Fitting a minibinder to coenzyme F420 hydrogenase

A patch of protein that mixes oily side chains with acidic ones poses an awkward problem: a binder has to cover the first kind without stranding the second away from water. This site on coenzyme F420 hydrogenase, built mostly from loops, was such a patch.

Target sequence: MLILGCGNIFFGDDGFGPAVADHITENYQIPPDVGVVNLGLSSRDFIFDILLSERKPRCIVIIDAVVCKGRIPGELFEVPPDDLIGKKIDDFSFHQGPTTNMLKKLKDNCGVEVIILCCQAKNIPPEIRPGLTCVVQNAVFRASELINRRFLTVNTSK

Starting minibinder, 64 residues: MSYEEVFEYMVKNYSIKEIALVLEDIVYRYREIDKEKLDEFLDLFEERFKDDEEFQEVIKKLRQ

Co-folded model of the target and the binder:
């Protein structure tokens, strides 16, 4: 299983994905069969390498910031891989072309489960301005807890 | 954070391939915004990696 943080830390809330990957790596126990990677802007190349690999993960979780109409800043939601093709600009690499076709091939042709966990950004400035808004920083914590419960822990201790 | 501080951060923490990817994204987001400052920022990377032929081609493309 791979958990992949995507985005550009130099542009405000577009640093959400990297921040989640770093926060998990620093603050949570990661099982030996789970890789947590701060990809930044290397997501296209990384996904391409997986597509070419003979050995593929069972599951890939993509963590990214988006700007979607009608969503509240800091809101966490999953986007089905099929919706990426029909609806939205690829936020994994805005100008490097979409990775959506490669993710769809992994899902449809290689049996890889693809989960896209998105956060609604509050501010992605047009100029270099690092730093998450407060609402998205809180979303980093909430997303990390969701990922921990869903993927990183055995929920048998009660 | 100044452009020089961002330059130093990127050189310290990123591979040359990662730097190229980040610069491509920065140029795209800036588009028609303050080309002179963008060119000054690119000058830092052009000089720092002047011996890397492939990277110099990236810089040329980014300057349009």
């Amino acid at each position: 299983m791979l958990i992949l943080g995507c985005g550009n830390i130099f542009f405000g809330d577009d640093g959400f994905g990297p921040a989640v990957a770093d926060h998990i790596t620093e603050n949570y126990q990661i099982p030996p069969d789970v890789g947590v990677v701060n990809l930044g802007l290397s997501s296209r190349d990384f996904i391409f390498d997986i597509l070419l690999s003979e050995r593929k993960p069972r599951c890939i979780v993509i963590i990214d910031a988006v700007v979607c109409k009608g969503r509240i800043p800091g809101e966490l939601f999953e986007v089905p891989p099929d919706d990426l093709i029909g609806k939205k600009i690829d936020d994994f690499s805005f100008h490097q072309g979409p990775t959506t076709n490669m993710l769809k091939k992994l899902k449809d042709n290689c049996g890889v489960e693809v989960i896209i966990l998105c956060c609604q950004a509050k501010n992605i400035p047009p100029e270099i301005r690092p730093g998450l808004t407060c609402v998205v920083q809180n979303a980093v914590f909430r997303a990390s807890e969701l990922i921990n419960r869903r993927f990183l822990t055995v929920n048998t201790s009660k | 954070m100044s452009y020089e501080e961002v330059f130093e951060y990127m050189v310290k923490n990123y591979s040359i391939k990662e730097i190229a990817l980040v610069l491509e994204d920065i140029v795209y987001r800036y588009r028609e915004i303050d080309k002179e400052k963008l060119d000054e920022f690119l000058d830092l990377f052009e000089e720092r990696f002047k011996d890397d032929e492939e990277f110099q081609e990236v810089i040329k493309k980014l300057r349009q």

In the starting model, the binder's first helix lay against the target's Ile9 and Phe10. Its second helix ran past the target's Leu41, Phe11 and Asp14 to the loop carrying Pro126, Glu127 and Ile128, which the third helix also reached. A script chose the swaps, and each variant was built on and compared with the best so far, the working design. All structures and binding effects here came from computer prediction, not from experiments.

Let's talk about R29L, which was predicted to hurt binding badly. The binder's Arg29, on the second helix, had rested against the target's Phe11 and formed a salt bridge with Asp14. Leucine is shorter and has no charge to offer an acid, and with it the model could not place the binder reliably.

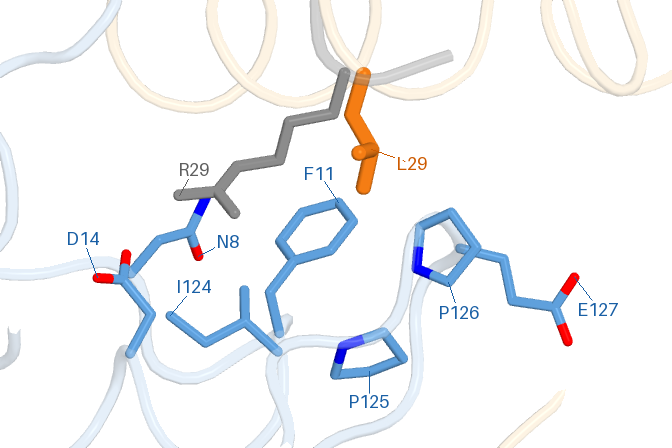
R29L laid onto the earlier design's pose, with the old side chain gray, the new one orange and target residues, including Phe11 and Asp14, blue. Each close-up shows one of several predicted models, with close polar atoms joined by dashes; the text counts only contacts that most of the models share.

The Y9Q variant was expected to lose a great deal of affinity. Tyr9, on the binder's first helix, had covered the target's Ile9 and Phe10, whereas glutamine reached only Phe10. A slim polar amide was probably a poor substitute for a broad ring on this greasy surface.

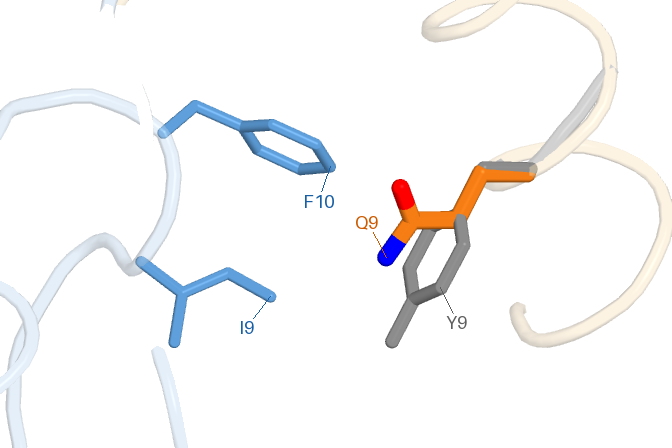
Y9Q beside the target's Ile9 and Phe10.

After K37R, the binder showed a gain in predicted affinity. Lys37, on its third helix, had made no lasting contact with the target, but arginine formed a salt bridge with the target's Glu127, plausibly helped by its longer reach and wider charged tip. Although the binder's Tyr28 lost contact with the target's Phe94, this variant became the working design.

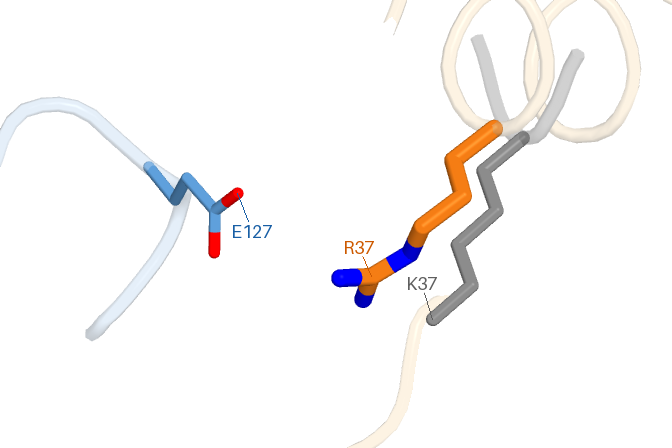
K37R with the target's Glu127.

Here's what E18D did to this binder: it lowered the computed affinity. Glu18, on the second helix, had only grazed the target's Ser42, while the shorter aspartate made a hydrogen bond to it. Elsewhere, the binder's Ile33 came away from the target's Glu127. The new bond apparently did not pay for the change in fit.

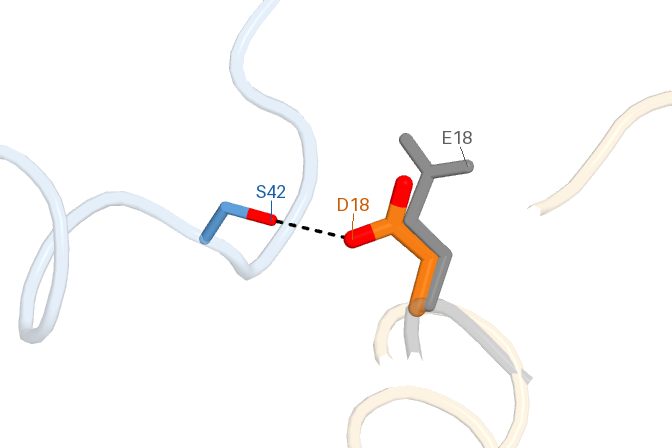
E18D next to the target's Ser42.

Consider Y9H, which sharply weakened modelled binding. Histidine at binder position 9 kept the contact with the target's Phe10 but gave up Ile9, just as glutamine had. An aromatic ring alone was not enough, which suggested that tyrosine's size and less polar face mattered.

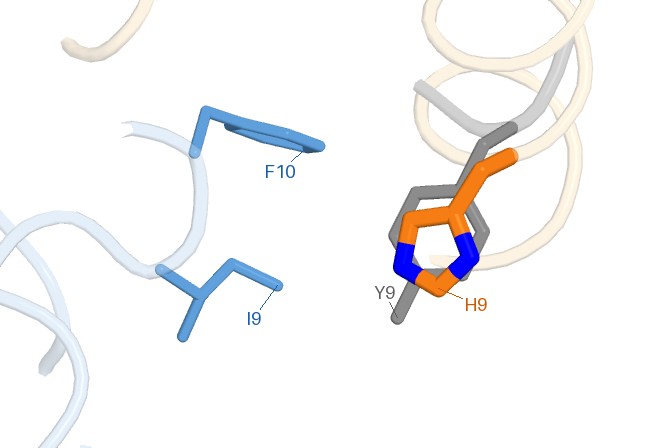
Y9H with the target's Ile9 and Phe10.

The Y30F variant was predicted to bind far more weakly. Tyr30, on the binder's second helix, had touched the target's Phe11, Glu127 and Ile128 and hydrogen-bonded to the Ile128 backbone. Phenylalanine kept the packing and added Pro126, but lacked the hydroxyl for that bond. The binder's Ile33 also lost the target's Glu127, so the drop could not be pinned on the bond alone.

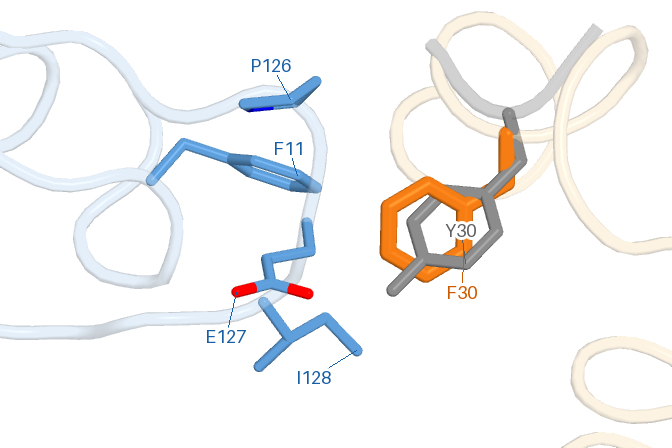
Y30F among the target's Phe11, Pro126, Glu127 and Ile128.

After R29Q, computed affinity fell far below that of the working design, and no dependable bound arrangement emerged. Glutamine at binder position 29 could still donate hydrogen bonds, but it was neutral. Polarity alone seemed unable to replace the salt bridge to the target's Asp14.

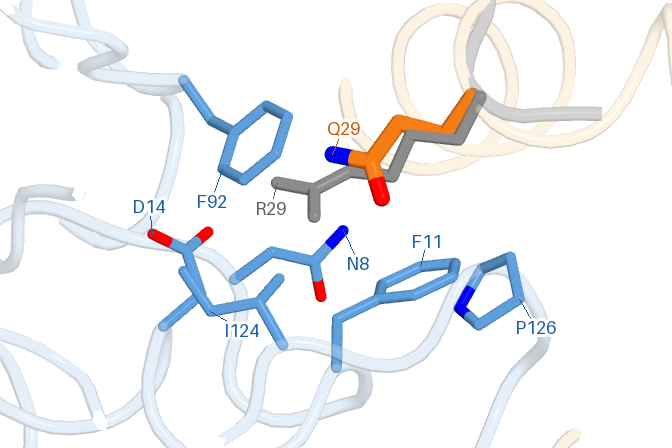
R29Q laid onto the earlier design's pose, near the target's Asn8, Phe11 and Asp14.

As for R29Y, it cut predicted affinity steeply and left the binder's position uncertain. A ring might in principle have suited the target's Phe11, which arginine had leaned on. But tyrosine brought rigid bulk and no positive charge for the target's Asp14, and either could have contributed.

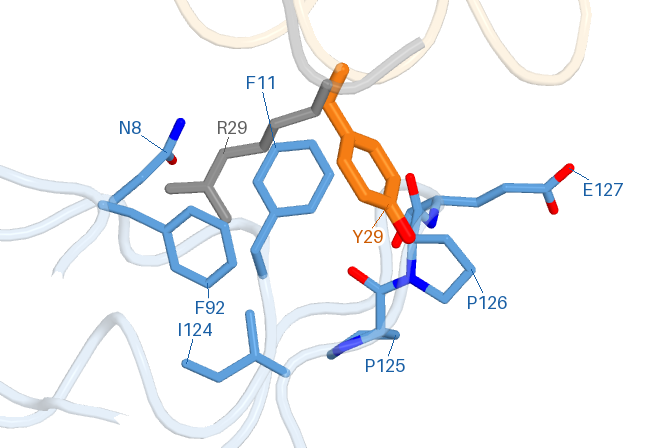
R29Y laid onto the earlier design's pose, near the target's Asn8, Phe11 and Phe92.

Let's look at R37Y, which hurt binding in the model. The binder's Arg37 salt bridge to the target's Glu127 gave way to a faint tyrosine contact with Ile128. The binder's Tyr3 and Phe41 lost their hold on that same isoleucine, and its Ile33 left Glu127. The binder's Asp25 gained packing and a hydrogen bond with the target's His95, evidently too little to compensate.

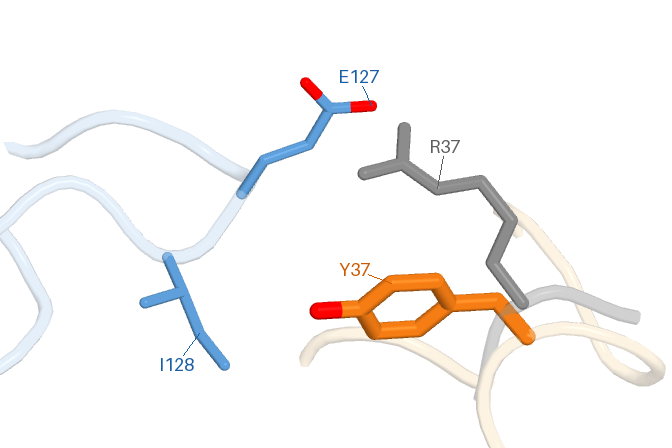
R37Y beside the target's Glu127 and Ile128.

The I33V variant was expected to keep roughly the affinity of the working design. Ile33, on the binder's second helix, had lain against the target's Glu127, and valine touched both Pro126 and Glu127. The position seemed tolerant of a slightly smaller branched side chain, but with no clear gain, isoleucine stayed.

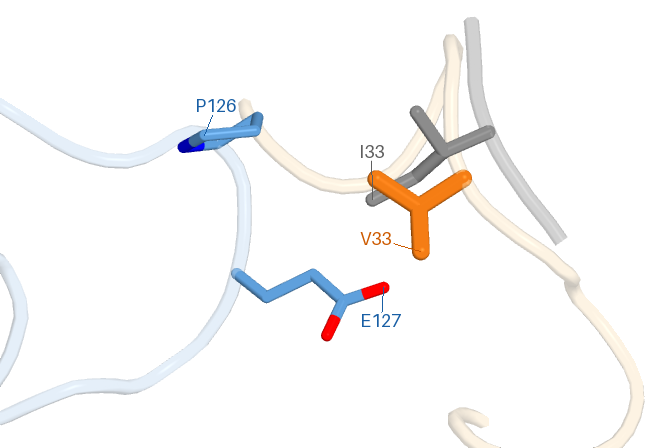
I33V with the target's Pro126 and Glu127.

After I26P, the binder suffered a large loss in predicted affinity. Its Ile26 had sat against the target's Phe11 and Ile128, while the proline variant could not be docked with confidence. Proline lacks the backbone hydrogen that a helix relies on, so it probably distorted the middle of the second helix as well as removing that packing.

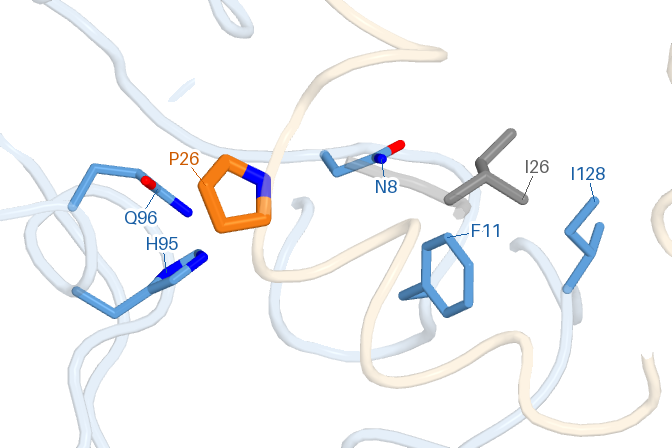
I26P laid onto the earlier design's pose, near the target's Asn8, Phe11 and Ile128.

Here's what R29K did: it greatly lowered modelled affinity. Lysine preserved the positive charge at binder position 29, yet it too yielded no trustworthy complex. The likely lesson was that meeting the target's Asp14 while lying on Phe11 took arginine's particular reach and its flat, hydrogen-bonding guanidinium group.

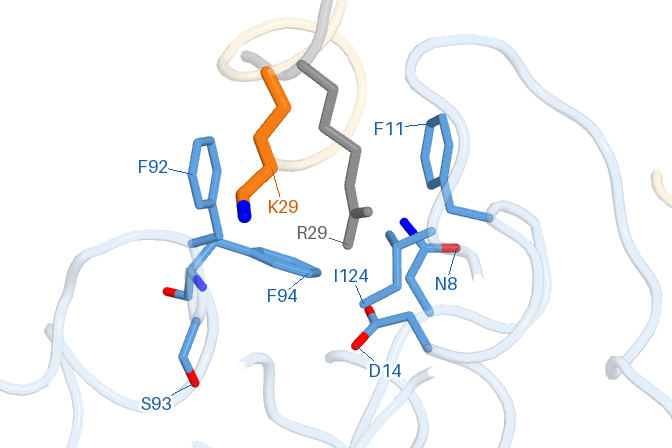
R29K with target residues including Asn8, Phe11 and Asp14.

Take V22M, which was computed to weaken binding. Like Val22 on the binder's second helix, methionine touched the target's Phe10 and Leu41. However, the binder's Tyr3 lost the target's Ile128, and its Tyr14 lost the target's Phe10. The longer side chain may have nudged the surrounding interface out of place.

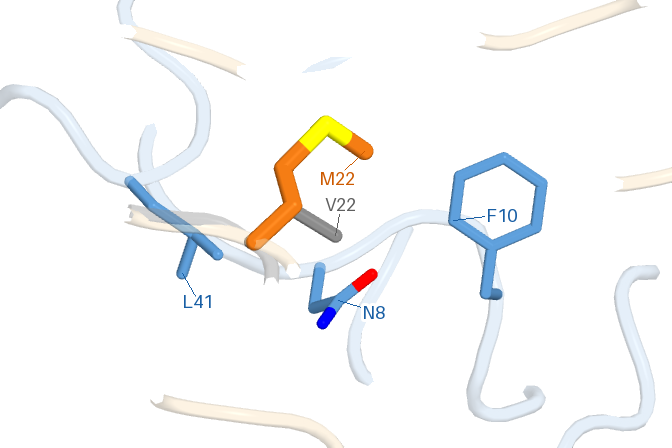
V22M near the target's Asn8, Phe10 and Leu41.

The M10V variant lost much of its predicted affinity. Both methionine and valine at position 10, on the binder's first helix, touched the target's Phe10, so the contacts did not explain the drop. Valine's shorter reach and weaker taste for helices were possible causes.

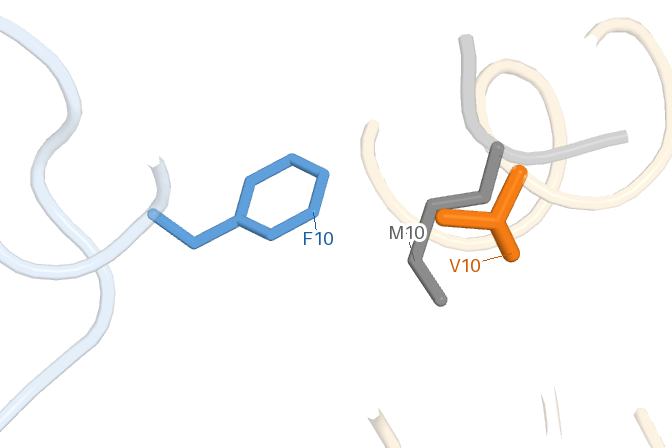
M10V on the binder beside the target's Phe10.

After V6G, expected affinity dropped heavily, and the model found no convincing placement. Val6, on the binder's first helix, had been part of the cluster around the target's Phe10. Glycine removed the side chain altogether, probably leaving a gap and loosening the helix.

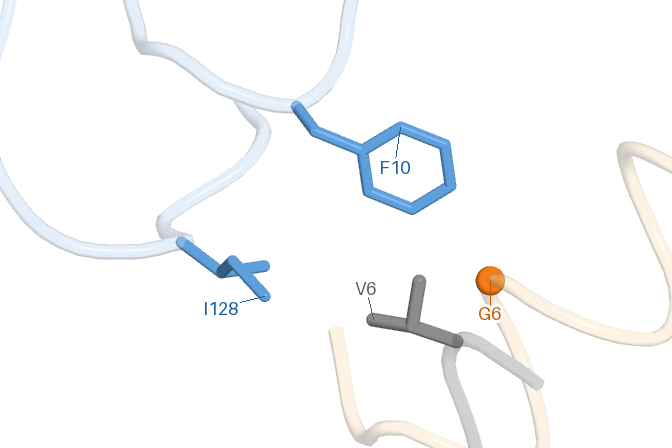
V6G with the target's Phe10 and Ile128.

Here's what Y30M did to this binder: it raised predicted affinity. Methionine kept tyrosine's contacts with the target's Phe11, Glu127 and Ile128, but lost the backbone hydrogen bond, and the binder's Asp34 now sat near the similarly charged Glu127. Since phenylalanine had also lacked that bond and fared much worse, the bond could not be the whole story. Perhaps a flexible chain settled against the loop better than a rigid ring. Y30M joined K37R in the working design.

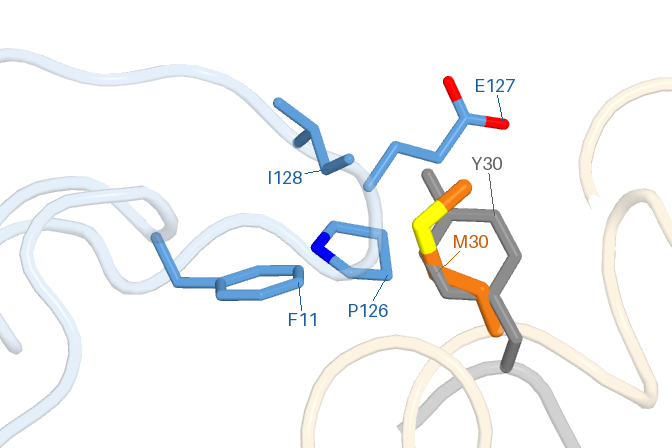
Y30M among the target's Phe11, Pro126, Glu127 and Ile128.

Let's talk about E40K, which left computed binding about the same. Neither glutamate nor lysine at this spot on the binder's third helix made a steady contact with the target, which was probably why reversing the charge mattered so little. The swap was not kept.

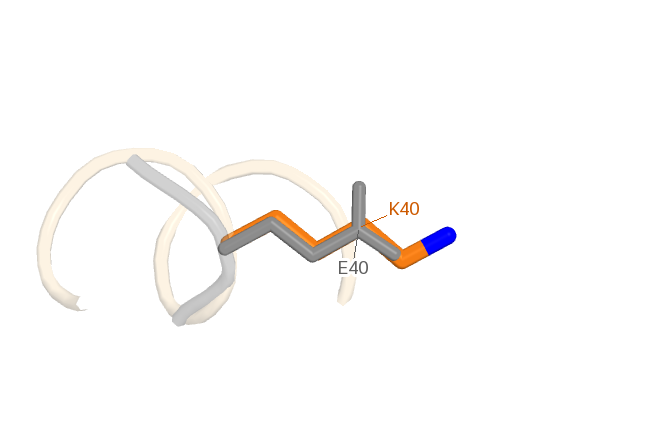
E40K, with no target residue close enough to draw.

The V22T variant roughly matched the working design in modelled affinity. Threonine at binder position 22 kept the target's Phe10 but lost Leu41, while the binder's Asp34 no longer sat close to the target's Glu127. Those changes may have offset each other, or threonine's valine-like shape may have sufficed. Valine was retained.

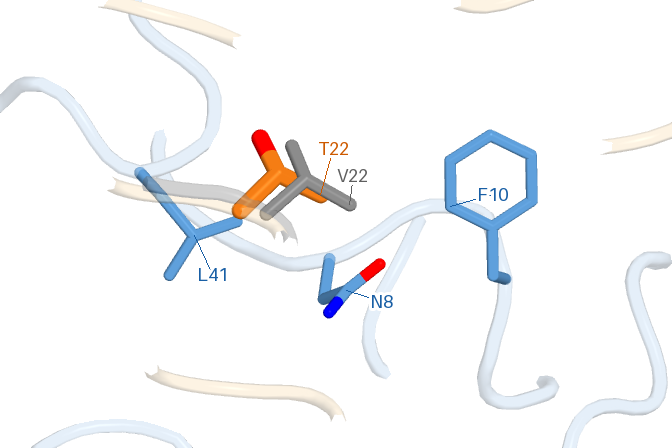
V22T near the target's Asn8, Phe10 and Leu41.

After I26H, the binder showed a large predicted loss in affinity and had no well-defined position on the target. Histidine put a polar ring where the binder's Ile26 had met the target's Phe11 and Ile128, likely a mismatch in both shape and chemistry.

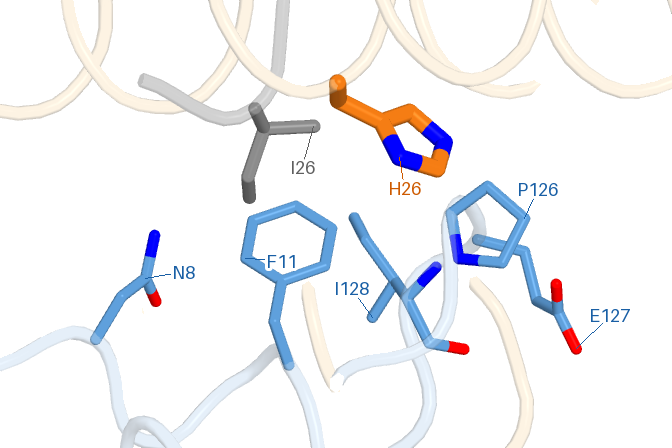
I26H laid onto the earlier design's pose, near the target's Phe11, Pro126 and Ile128.

The best design overall was K37R+Y30M, predicted to bind far better than the start and with a confidently modelled interface.

Final sequence: MSYEEVFEYMVKNYSIKEIALVLEDIVYRMREIDKERLDEFLDLFEERFKDDEEFQEVIKKLRQ

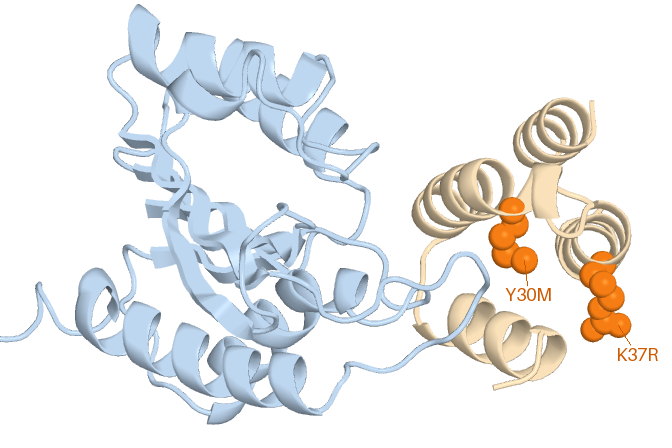
The final complex, with the target pale blue, the binder pale orange and the side chains changed by K37R+Y30M as orange spheres.

The predictions favored a binder that surrounded the target's Ile9, Phe10, Phe11 and Ile128 with well-fitted hydrophobic side chains. On the binder's first helix, that meant Val6, the broad ring of Tyr9 and the long chain of Met10. On the second, it meant a compact valine or threonine at 22, isoleucine at 26 and flexible methionine at 30. Position 33 accepted isoleucine or valine, and position 40 took either charge.

For the target's acids, the predictions favored arginine. The binder's Arg29, paired with the target's Asp14, tolerated none of the replacements tried, even lysine. Arginine also did best at binder position 37, though its salt bridge to the target's Glu127 was not among the final model's steady contacts. The changes to avoid were smaller or more polar side chains at the first helix's contact positions, extra length at 22, proline or histidine at 26, and phenylalanine at 30. New hydrogen bonds, as seen with E18D and R37Y, did not improve predicted binding when packing was lost elsewhere.